The target was a DUF3775 domain-containing protein from Pseudoalteromonas.

Target sequence: MNKQQALAEFVTFGPHKAQALNILLSDNSAVSLAISKAMLSVVLAKYLSGEIDEDELENWAGFVELRDEVDCTLIEDYLYALNNPELMGGINLDSIGNMLKLIKG

Starting nanobody, numbered sequentially along the chain: QVQLVESGGGLVQTGDSLRLSCAASGRTSSIFLMGWFRQAPGKERELVAAIRASSGRTYYADFAKGRFTISRDNAKNMLYLRMSSLKPEDTAVYYCAAISSLGGGSSLRDIAYWGQGTQVTVSS

Folding the sequences together gives this model.
């Protein structure tokens, strides 16, 4: 797995997290990743299924917003809401379920 | 900043068990992932195990599965690695690492805080 693939694996909470993490923290080469609506949908679905919790989703939103290597232009409105969850009445099954419908809709 | 201090390394024999500890201090509230890495002489640093701060979900390198257990005490800001059935191949410096959502800088290489390491030597 190359570094771009590792970054994508890490930010989608993918099944190869250990390998991805090792690459990201050991390889100093440049990388760039644009977060697509499809990738965001994967993350939101993992919250809805219980694979990740509210704190993990909040930390994810902060992480991807602050990384120069991560381009969030395609998802900026959704990311804004995730980083300001009071605007949705908090991060919960209802608010995230609604967000996922909007992305897919 | 986050400061990480490892302890518990030493000289042990093949088949022995050893528990490593890592004390975290400073701005620990934004840590969302912690882990253990190791580096043997002449080799690159490699992941041993990681744990998510909130859920406690764990990840292990293949060589660690079934032999090593990562755990965390959130109240004490402590990270542990229990290593059993140790082999000479496990001889390395073991590093504690933490990933923060707020990181020290915007680059991926700067998102992790590292301890100074603790030496584990496994003799035959």
């Amino acid at each position: 797995m190359n570094k771009q693939q590792a970054l994508a694996e890490f930010v989608t909470f993918g099944p190869h997290k250990a390998q991805a993490l090792n690459i990201l923290l050991s390889d100093n080469s440049a990388v760039s990743l644009a977060i697509s609506k499809a990738m965001l949908s994967v993350v939101l679905a993992k919250y809805l299924s219980g694979e990740i919790d509210e704190d993990e989703l909040e930390n994810w939103a902060g992480f991807v917003e602050l990384r120069d290597e991560v381009d969030c232009t395609l998802i900026e409105d959704y990311l804004y809401a995730l980083n300001n969850p009071e605007l949705m009445g908090g991060i919960n099954l209802d608010s995230i379920g609604n967000m996922l419908k909007l992305i897919k809709g | 900043q986050v400061q990480l201090v490892e302890s518990g390394g030493g000289l042990v024999q093949t088949g022995d068990s050893l528990r490593l500890s890592c004390a975290a201090s400073g701005r620990t509230s934004s840590i969302f992932l912690m882990g253990w890495f190791r580096q043997a002489p002449g080799k690159e640093r490699e992941l041993v195990a990681a744990i998510r701060a909130s859920s406690g979900r764990t990840y292990y390198a293949d060589f660690a599965k079934g032999r090593f257990t990562i755990s965390r005490d959130n109240a004490k800001n402590m990270l542990y690695l229990r290593m059993s059935s140790l082999k000479p191949e496990d001889t390395a410096v073991y590093y504690c690492a933490a990933i923060s959502s707020l990181g020290g800088g915007s680059s991926l290489r700067d998102i992790a805080y590292w301890g100074q390491g603790t030496q584990v030597t496994v003799s035959s």

All structures and binding outcomes described here were computed, and none was measured.

## Candidate 1: Ser54Glu

Following Ser54Glu, predicted binding to the target was reduced. In CDR2 of the starting nanobody, Ser54 had hydrogen-bonded to target Asp53 and Asp55. Glutamate probably brought repulsion to this acidic patch, although the candidate yielded no reliable pose to confirm it.

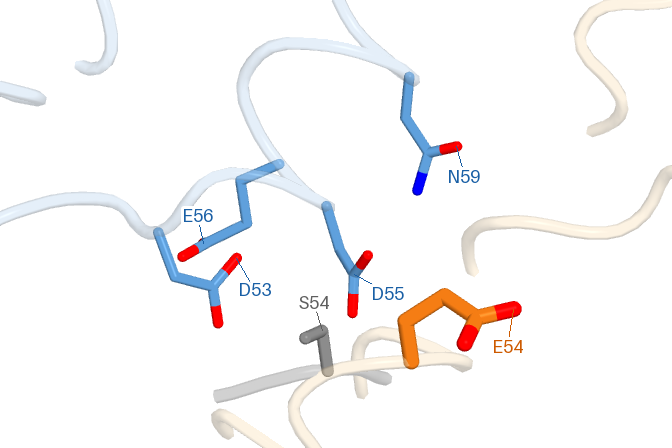
Ser54Glu beside target Asp53, Asp55, Glu56 and Asn59, with the old side chain gray, the new one orange and target residues blue. Here and below, any dashes link polar atoms that lie close in one sampled model; some don't hold up in repeat predictions, and the text doesn't count them.

## Candidate 2: Ala53Val

With Ala53Val, the predicted affinity rose, and this candidate became the working design. Neither side chain at this CDR2 position touched the target consistently. Elsewhere, binder Leu33 gained packing against target Phe10, and binder Ser55 a backbone hydrogen bond to target Glu56. The bulkier valine may have helped indirectly by positioning its neighbours.

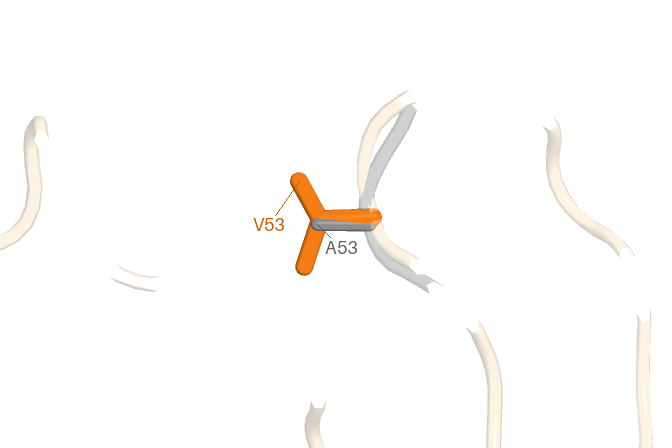
Ala53Val, with no target residue near enough to be drawn.

## Candidate 3: Ser101Glu

The computed outcome for Ser101Glu, relative to the working design, was a large loss. Ser101, in CDR3, had rested against target Asn59 and hydrogen-bonded to it. No dependable pose emerged for glutamate, whose charge was probably unwelcome between the target's acidic Glu58 and hydrophobic Phe63.

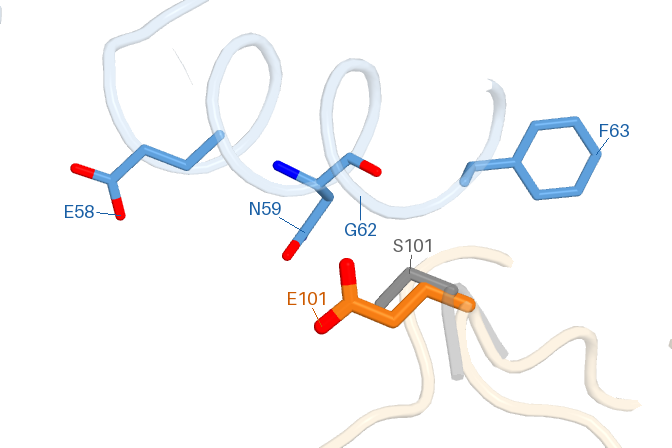
Ser101Glu near target Glu58, Asn59, Gly62 and Phe63.

## Candidate 4: Ser55Glu

The binder bearing Ser55Glu was predicted to fall far short of the working design. Ser55, in CDR2, had hydrogen-bonded to target Glu56 through both backbone and side chain. The candidate could not be placed with confidence, but replacing a hydroxyl donor with a carboxylate presumably turned attraction into repulsion.

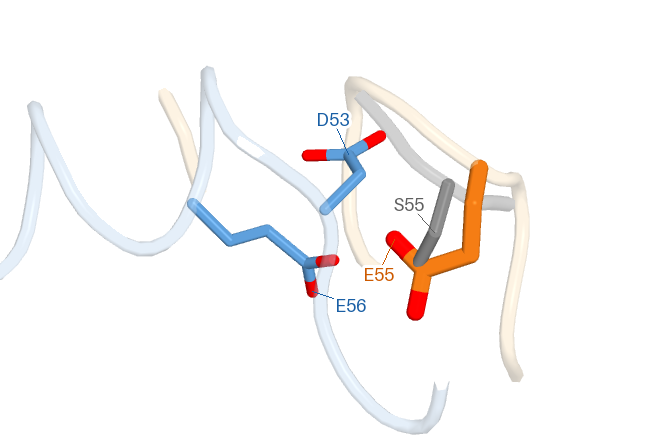
Ser55Glu near target Asp53 and Glu56.

## Candidate 5: Ser101Leu

Following Ser101Leu, modelled binding was enhanced, and the swap joined Val53 in the working design. Leucine gave up the hydrogen bond to target Asn59 but still lay against that residue, and also reached target Phe10 and Phe63. Binder Phe32 meanwhile traded target Asn59 and Phe63 for Phe13 and Lys17. Covering aromatic surface with an uncharged side chain apparently outweighed the lost bond.

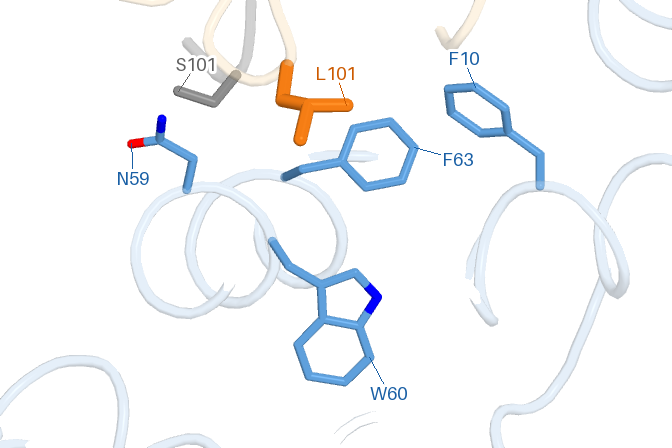
Ser101Leu among target Phe10, Asn59, Trp60 and Phe63.

## Candidate 6: Ile111Leu

With Ile111Leu, the predicted affinity fell sharply. Ile111, in CDR3, had packed against target Phe10 and Phe63, whereas the leucine candidate had no trustworthy pose. Because the two residues are isomers, the loss suggested a need for a particular shape as well as hydrophobicity.

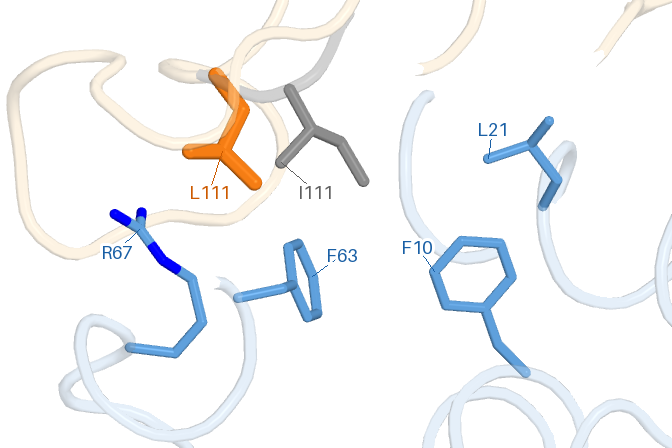
Ile111Leu near target Phe10, Leu21, Phe63 and Arg67.

## Candidate 7: Gly105Lys

For Gly105Lys, the comparison with the working design gave a predicted loss. Gly105, in CDR3, had made a backbone hydrogen bond to target Arg67. Lysine bonded to the backbone of Arg67 and lay against target Leu66 and Asp68, but the pose shifted and binder Phe32 left target Phe13 and Lys17. The loop may have needed the compactness or flexibility of glycine.

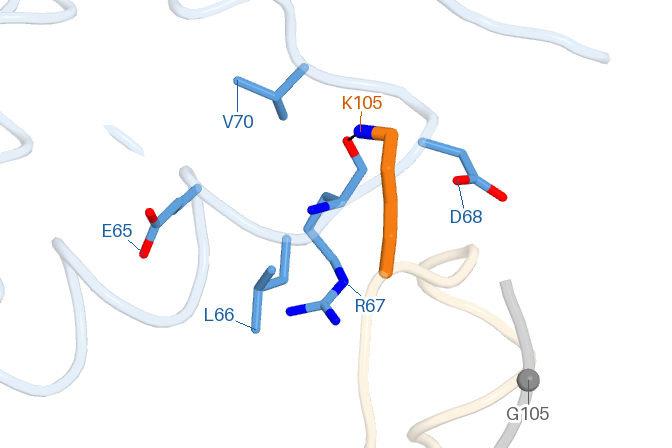
Gly105Lys near target Leu66, Arg67 and Asp68, with the old binder overlaid on the new pose.

## Candidate 8: Arg52Phe

The binder bearing Arg52Phe performed far below the working design in the prediction. Arg52, in CDR2, had formed a salt bridge with target Glu56 and a hydrogen bond to the backbone of target Glu51. Phenylalanine merely packed against target Phe13 and Glu56. Removing the like-charge approach to target Lys17 evidently did not repay the lost polar bonds.

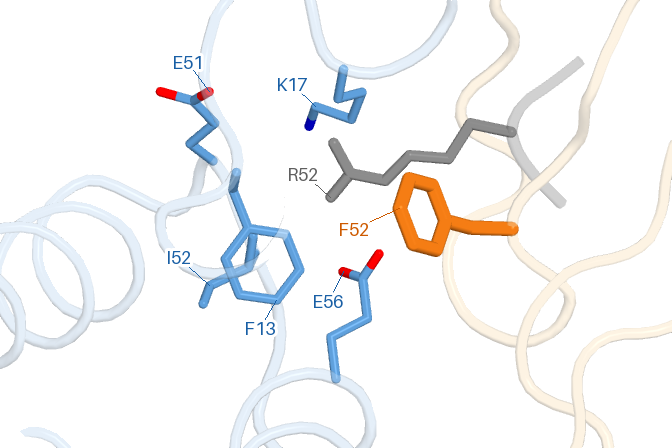
Arg52Phe among target Phe13, Lys17, Glu51 and Glu56.

## Candidate 9: Ser107Asn

Following Ser107Asn, predicted binding was greatly reduced. Ser107, in CDR3, had hydrogen-bonded to target Glu69 and, through its backbone, to target Arg67. Asparagine only grazed Glu69, and the binder moved on the target. Although polar, the longer amide seemed a poor substitute for a compact hydroxyl side chain.

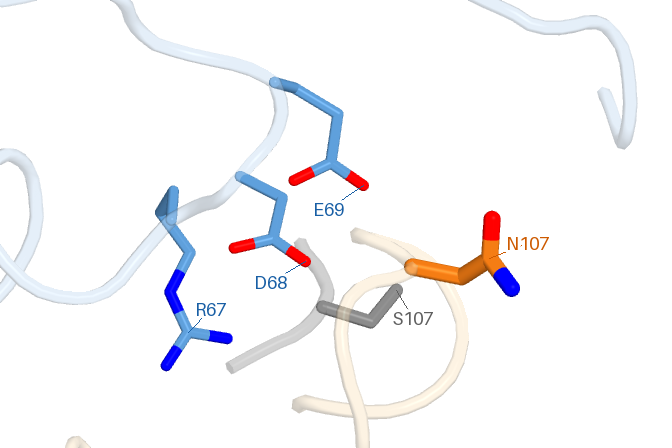
Ser107Asn beside target Arg67, Asp68 and Glu69.

## Candidate 10: Ser30Asp

With Ser30Asp, the computed affinity stayed about where it was, and the swap was not retained. Both serine and aspartate at this CDR1 position made only glancing contact with target Asn59, so the added charge probably lay too far out to matter.

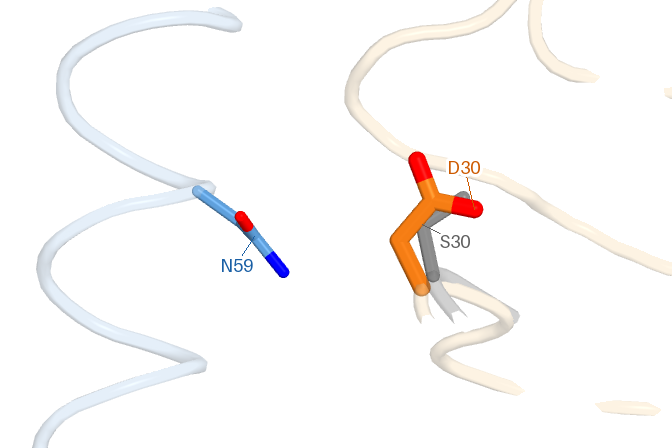
Ser30Asp near target Asn59.

## Candidate 11: Ser107Trp

The predicted outcome for Ser107Trp was a large loss against the working design. Tryptophan kept the backbone bond to target Arg67, but replaced serine's hydrogen bond to target Glu69 with packing on Asp68 and Glu69. Binder Phe37 and Leu47 also lost their packing against target Asn22. A bulky aromatic ring was probably ill suited to this acidic loop.

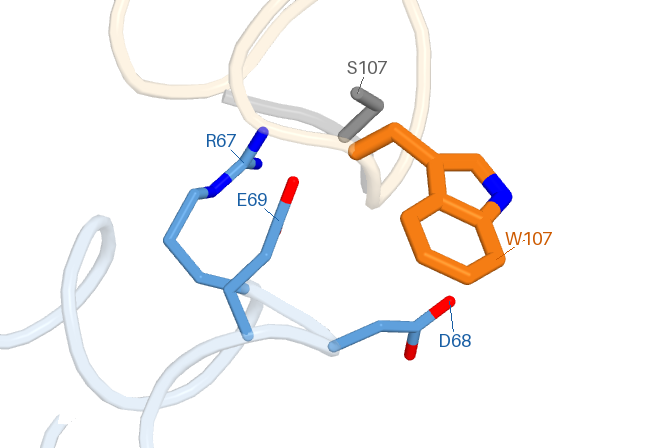
Ser107Trp beside target Arg67, Asp68 and Glu69.

## Candidate 12: Leu102Asp

The binder bearing Leu102Asp was computed to be much weaker than the working design. Leu102, in CDR3, had lain against the target helix at Asn59 and Gly62. Aspartate made no lasting contact, and binder Leu108 lost touch with target Leu24. A short, charged side chain apparently could not cover the surface that a helical glycine leaves open.

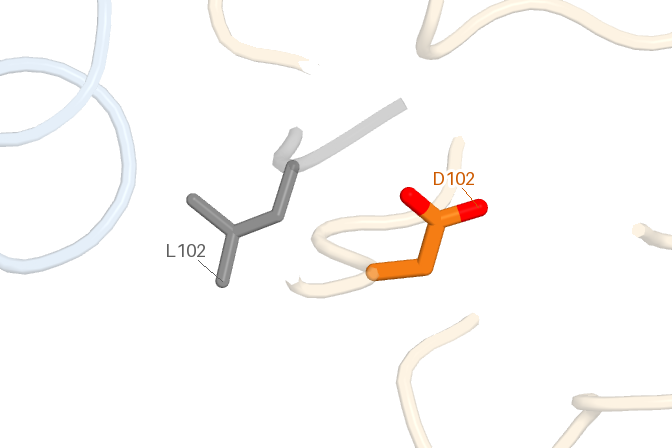
Leu102Asp, with the old binder overlaid on the new pose and no target residue close enough to draw.

## Candidate 13: Leu108Asp

Following Leu108Asp, modelled binding dropped steeply. Leu108, in CDR3, had nestled against target Leu7, Leu24, Phe63 and Glu69, with a backbone hydrogen bond to the last. No reliable pose was found, consistent with the cost of putting a carboxylate into a mostly hydrophobic site beside a glutamate.

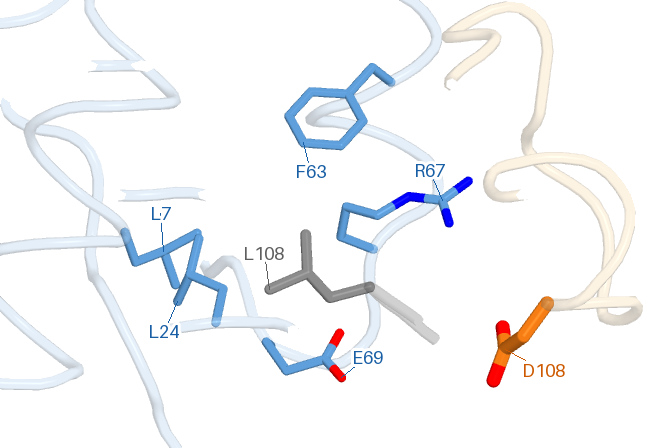
Leu108Asp overlaid on the earlier design's pose, among target Leu7, Leu24, Phe63, Arg67 and Glu69.

## Candidate 14: Leu102Ser

With Leu102Ser, the expected affinity fell greatly. Serine lost leucine's packing on target Gly62 and only brushed target Asn59. Since neutral serine, like aspartate, fared badly here, the loss of hydrophobic bulk was a likelier explanation than charge alone.

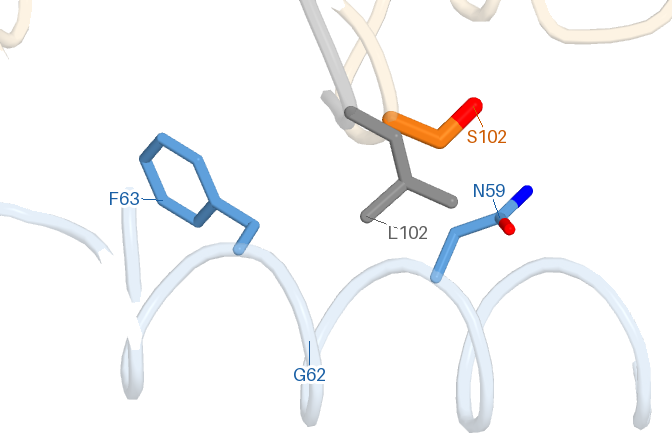
Leu102Ser near target Asn59, Gly62 and Phe63.

## Candidate 15: Tyr59Lys

Against the working design, Tyr59Lys produced a large predicted loss. Binder Tyr59, at the end of CDR2, had hydrogen-bonded to target Lys17 and rested on target Ala18. The candidate's pose was uncertain, but lysine removed the flat ring and probably brought two positive charges together.

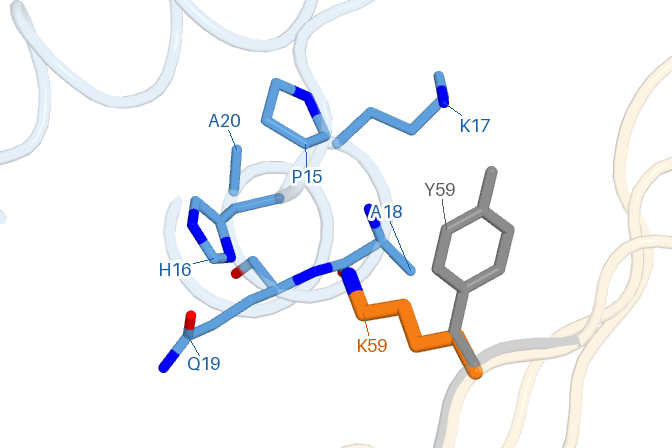
Tyr59Lys overlaid on the earlier design's pose, near target His16, Lys17 and Ala18.

## Candidate 16: Ser107Thr

The binder bearing Ser107Thr was predicted to outperform the working design and replaced it, retaining Val53 and Leu101. Threonine packed against target Glu69 without serine's hydrogen bonds to Arg67 and Glu69, while binder Leu33 and Phe37 gained contact with target Leu21. Those bonds were therefore dispensable, and their loss could not alone explain the asparagine and tryptophan results. A small, branched side chain may simply have seated the loop better.

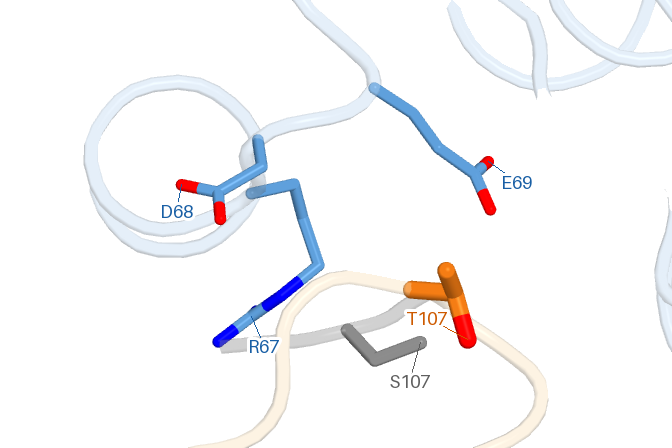
Ser107Thr beside target Arg67, Asp68 and Glu69.

## Candidate 17: Leu101Arg

Following Leu101Arg, predicted binding was much reduced. Arginine still lay against target Asn59, but touched Gly62 instead of Phe63, and binder Ser54 lost its hydrogen bond to target Asp55. Together with the glutamate result, this suggested that the site favored hydrophobic packing over either charge.

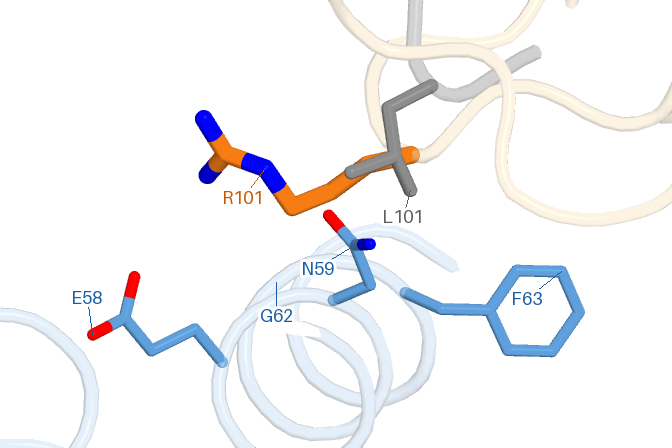
Leu101Arg near target Glu58, Asn59, Gly62 and Phe63.

## Candidate 18: Arg52Tyr

With Arg52Tyr, the modelled affinity fell. Tyrosine packed against target Phe13 but surrendered arginine's salt bridge to target Glu56 and its bond to the backbone of target Glu51. Binder Arg57 took up a salt bridge with Glu56, perhaps softening the loss, although the milder result than with phenylalanine also came on a different background.

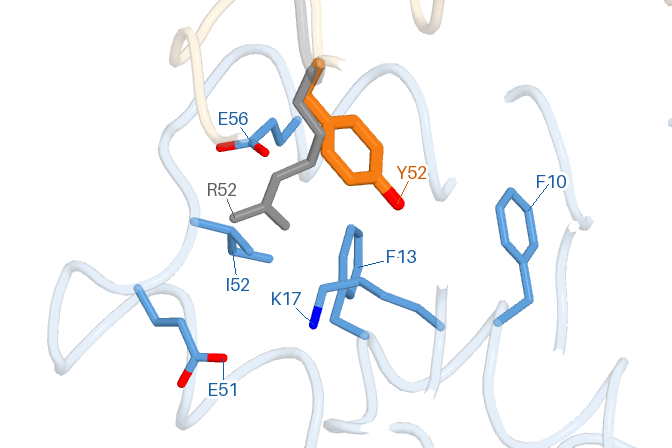
Arg52Tyr among target Phe13, Lys17, Glu51 and Glu56.

## Candidate 19: Ile111Leu

The computed outcome for Ile111Leu, now made in the Thr107 working design, was a loss. Leucine packed against target Phe63 and Arg67 just as isoleucine had, while binder Gly103 lost its backbone hydrogen bond to Arg67. The loss was smaller than before and only partly explained by the contacts, but altered branching may have disturbed CDR3.

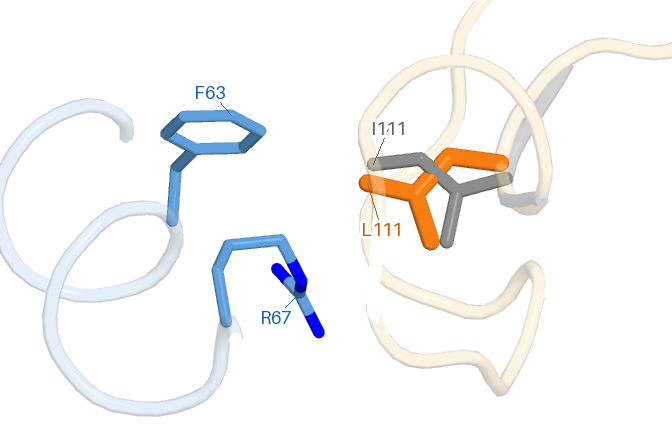
Ile111Leu against target Phe63 and Arg67.

## The final design and the target's preferences

The best design carried Ala53Val/Ser101Leu/Ser107Thr. It was predicted to bind far better than the starting nanobody, with a confidently modelled interface.

Final sequence: QVQLVESGGGLVQTGDSLRLSCAASGRTSSIFLMGWFRQAPGKERELVAAIRVSSGRTYYADFAKGRFTISRDNAKNMLYLRMSSLKPEDTAVYYCAAISLLGGGSTLRDIAYWGQGTQVTVSS

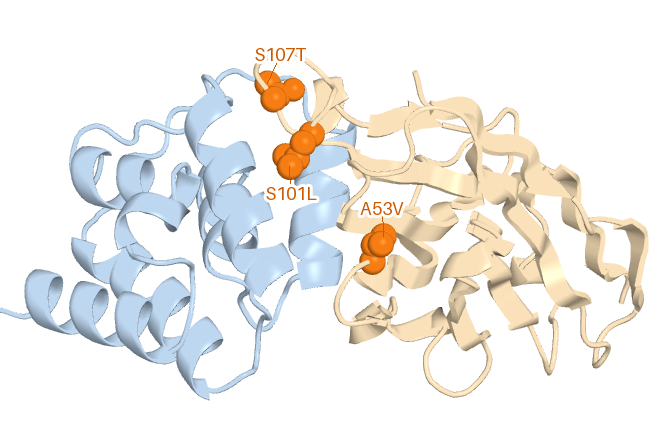
The final complex, with the target pale blue, the binder pale orange and the changed side chains as orange spheres.

The predictions favored hydrophobic CDR3 side chains against the target's helices: Leu101 on Asn59 and Phe63, Leu102 near Gly62, Leu108 among Phe10, Leu24, Leu25 and Phe63, and Ile111 on Phe63 and Arg67. Binder Leu33, Phe37, Leu47 and Trp114 extended this packing over target Leu21 and Leu25, but were never varied. Beside the target's Arg67–Glu69 loop, compact residues were preferred, namely Gly105 and Thr107.

At the acidic patch from target Glu51 to Glu56, the predictions favored hydrogen-bond donors in CDR2, with a positive Arg52 and small Ser54 and Ser55. Binder Tyr59 suited target Lys17, and Val53 appeared to help without touching the target. The changes to avoid, on this computed evidence, were acidic residues at binder positions 54 and 55, charge at 101, 102 or 108, serine at 102, aromatic rings at 52, lysine at 59 or 105, side chains larger than threonine at 107, and leucine at 111.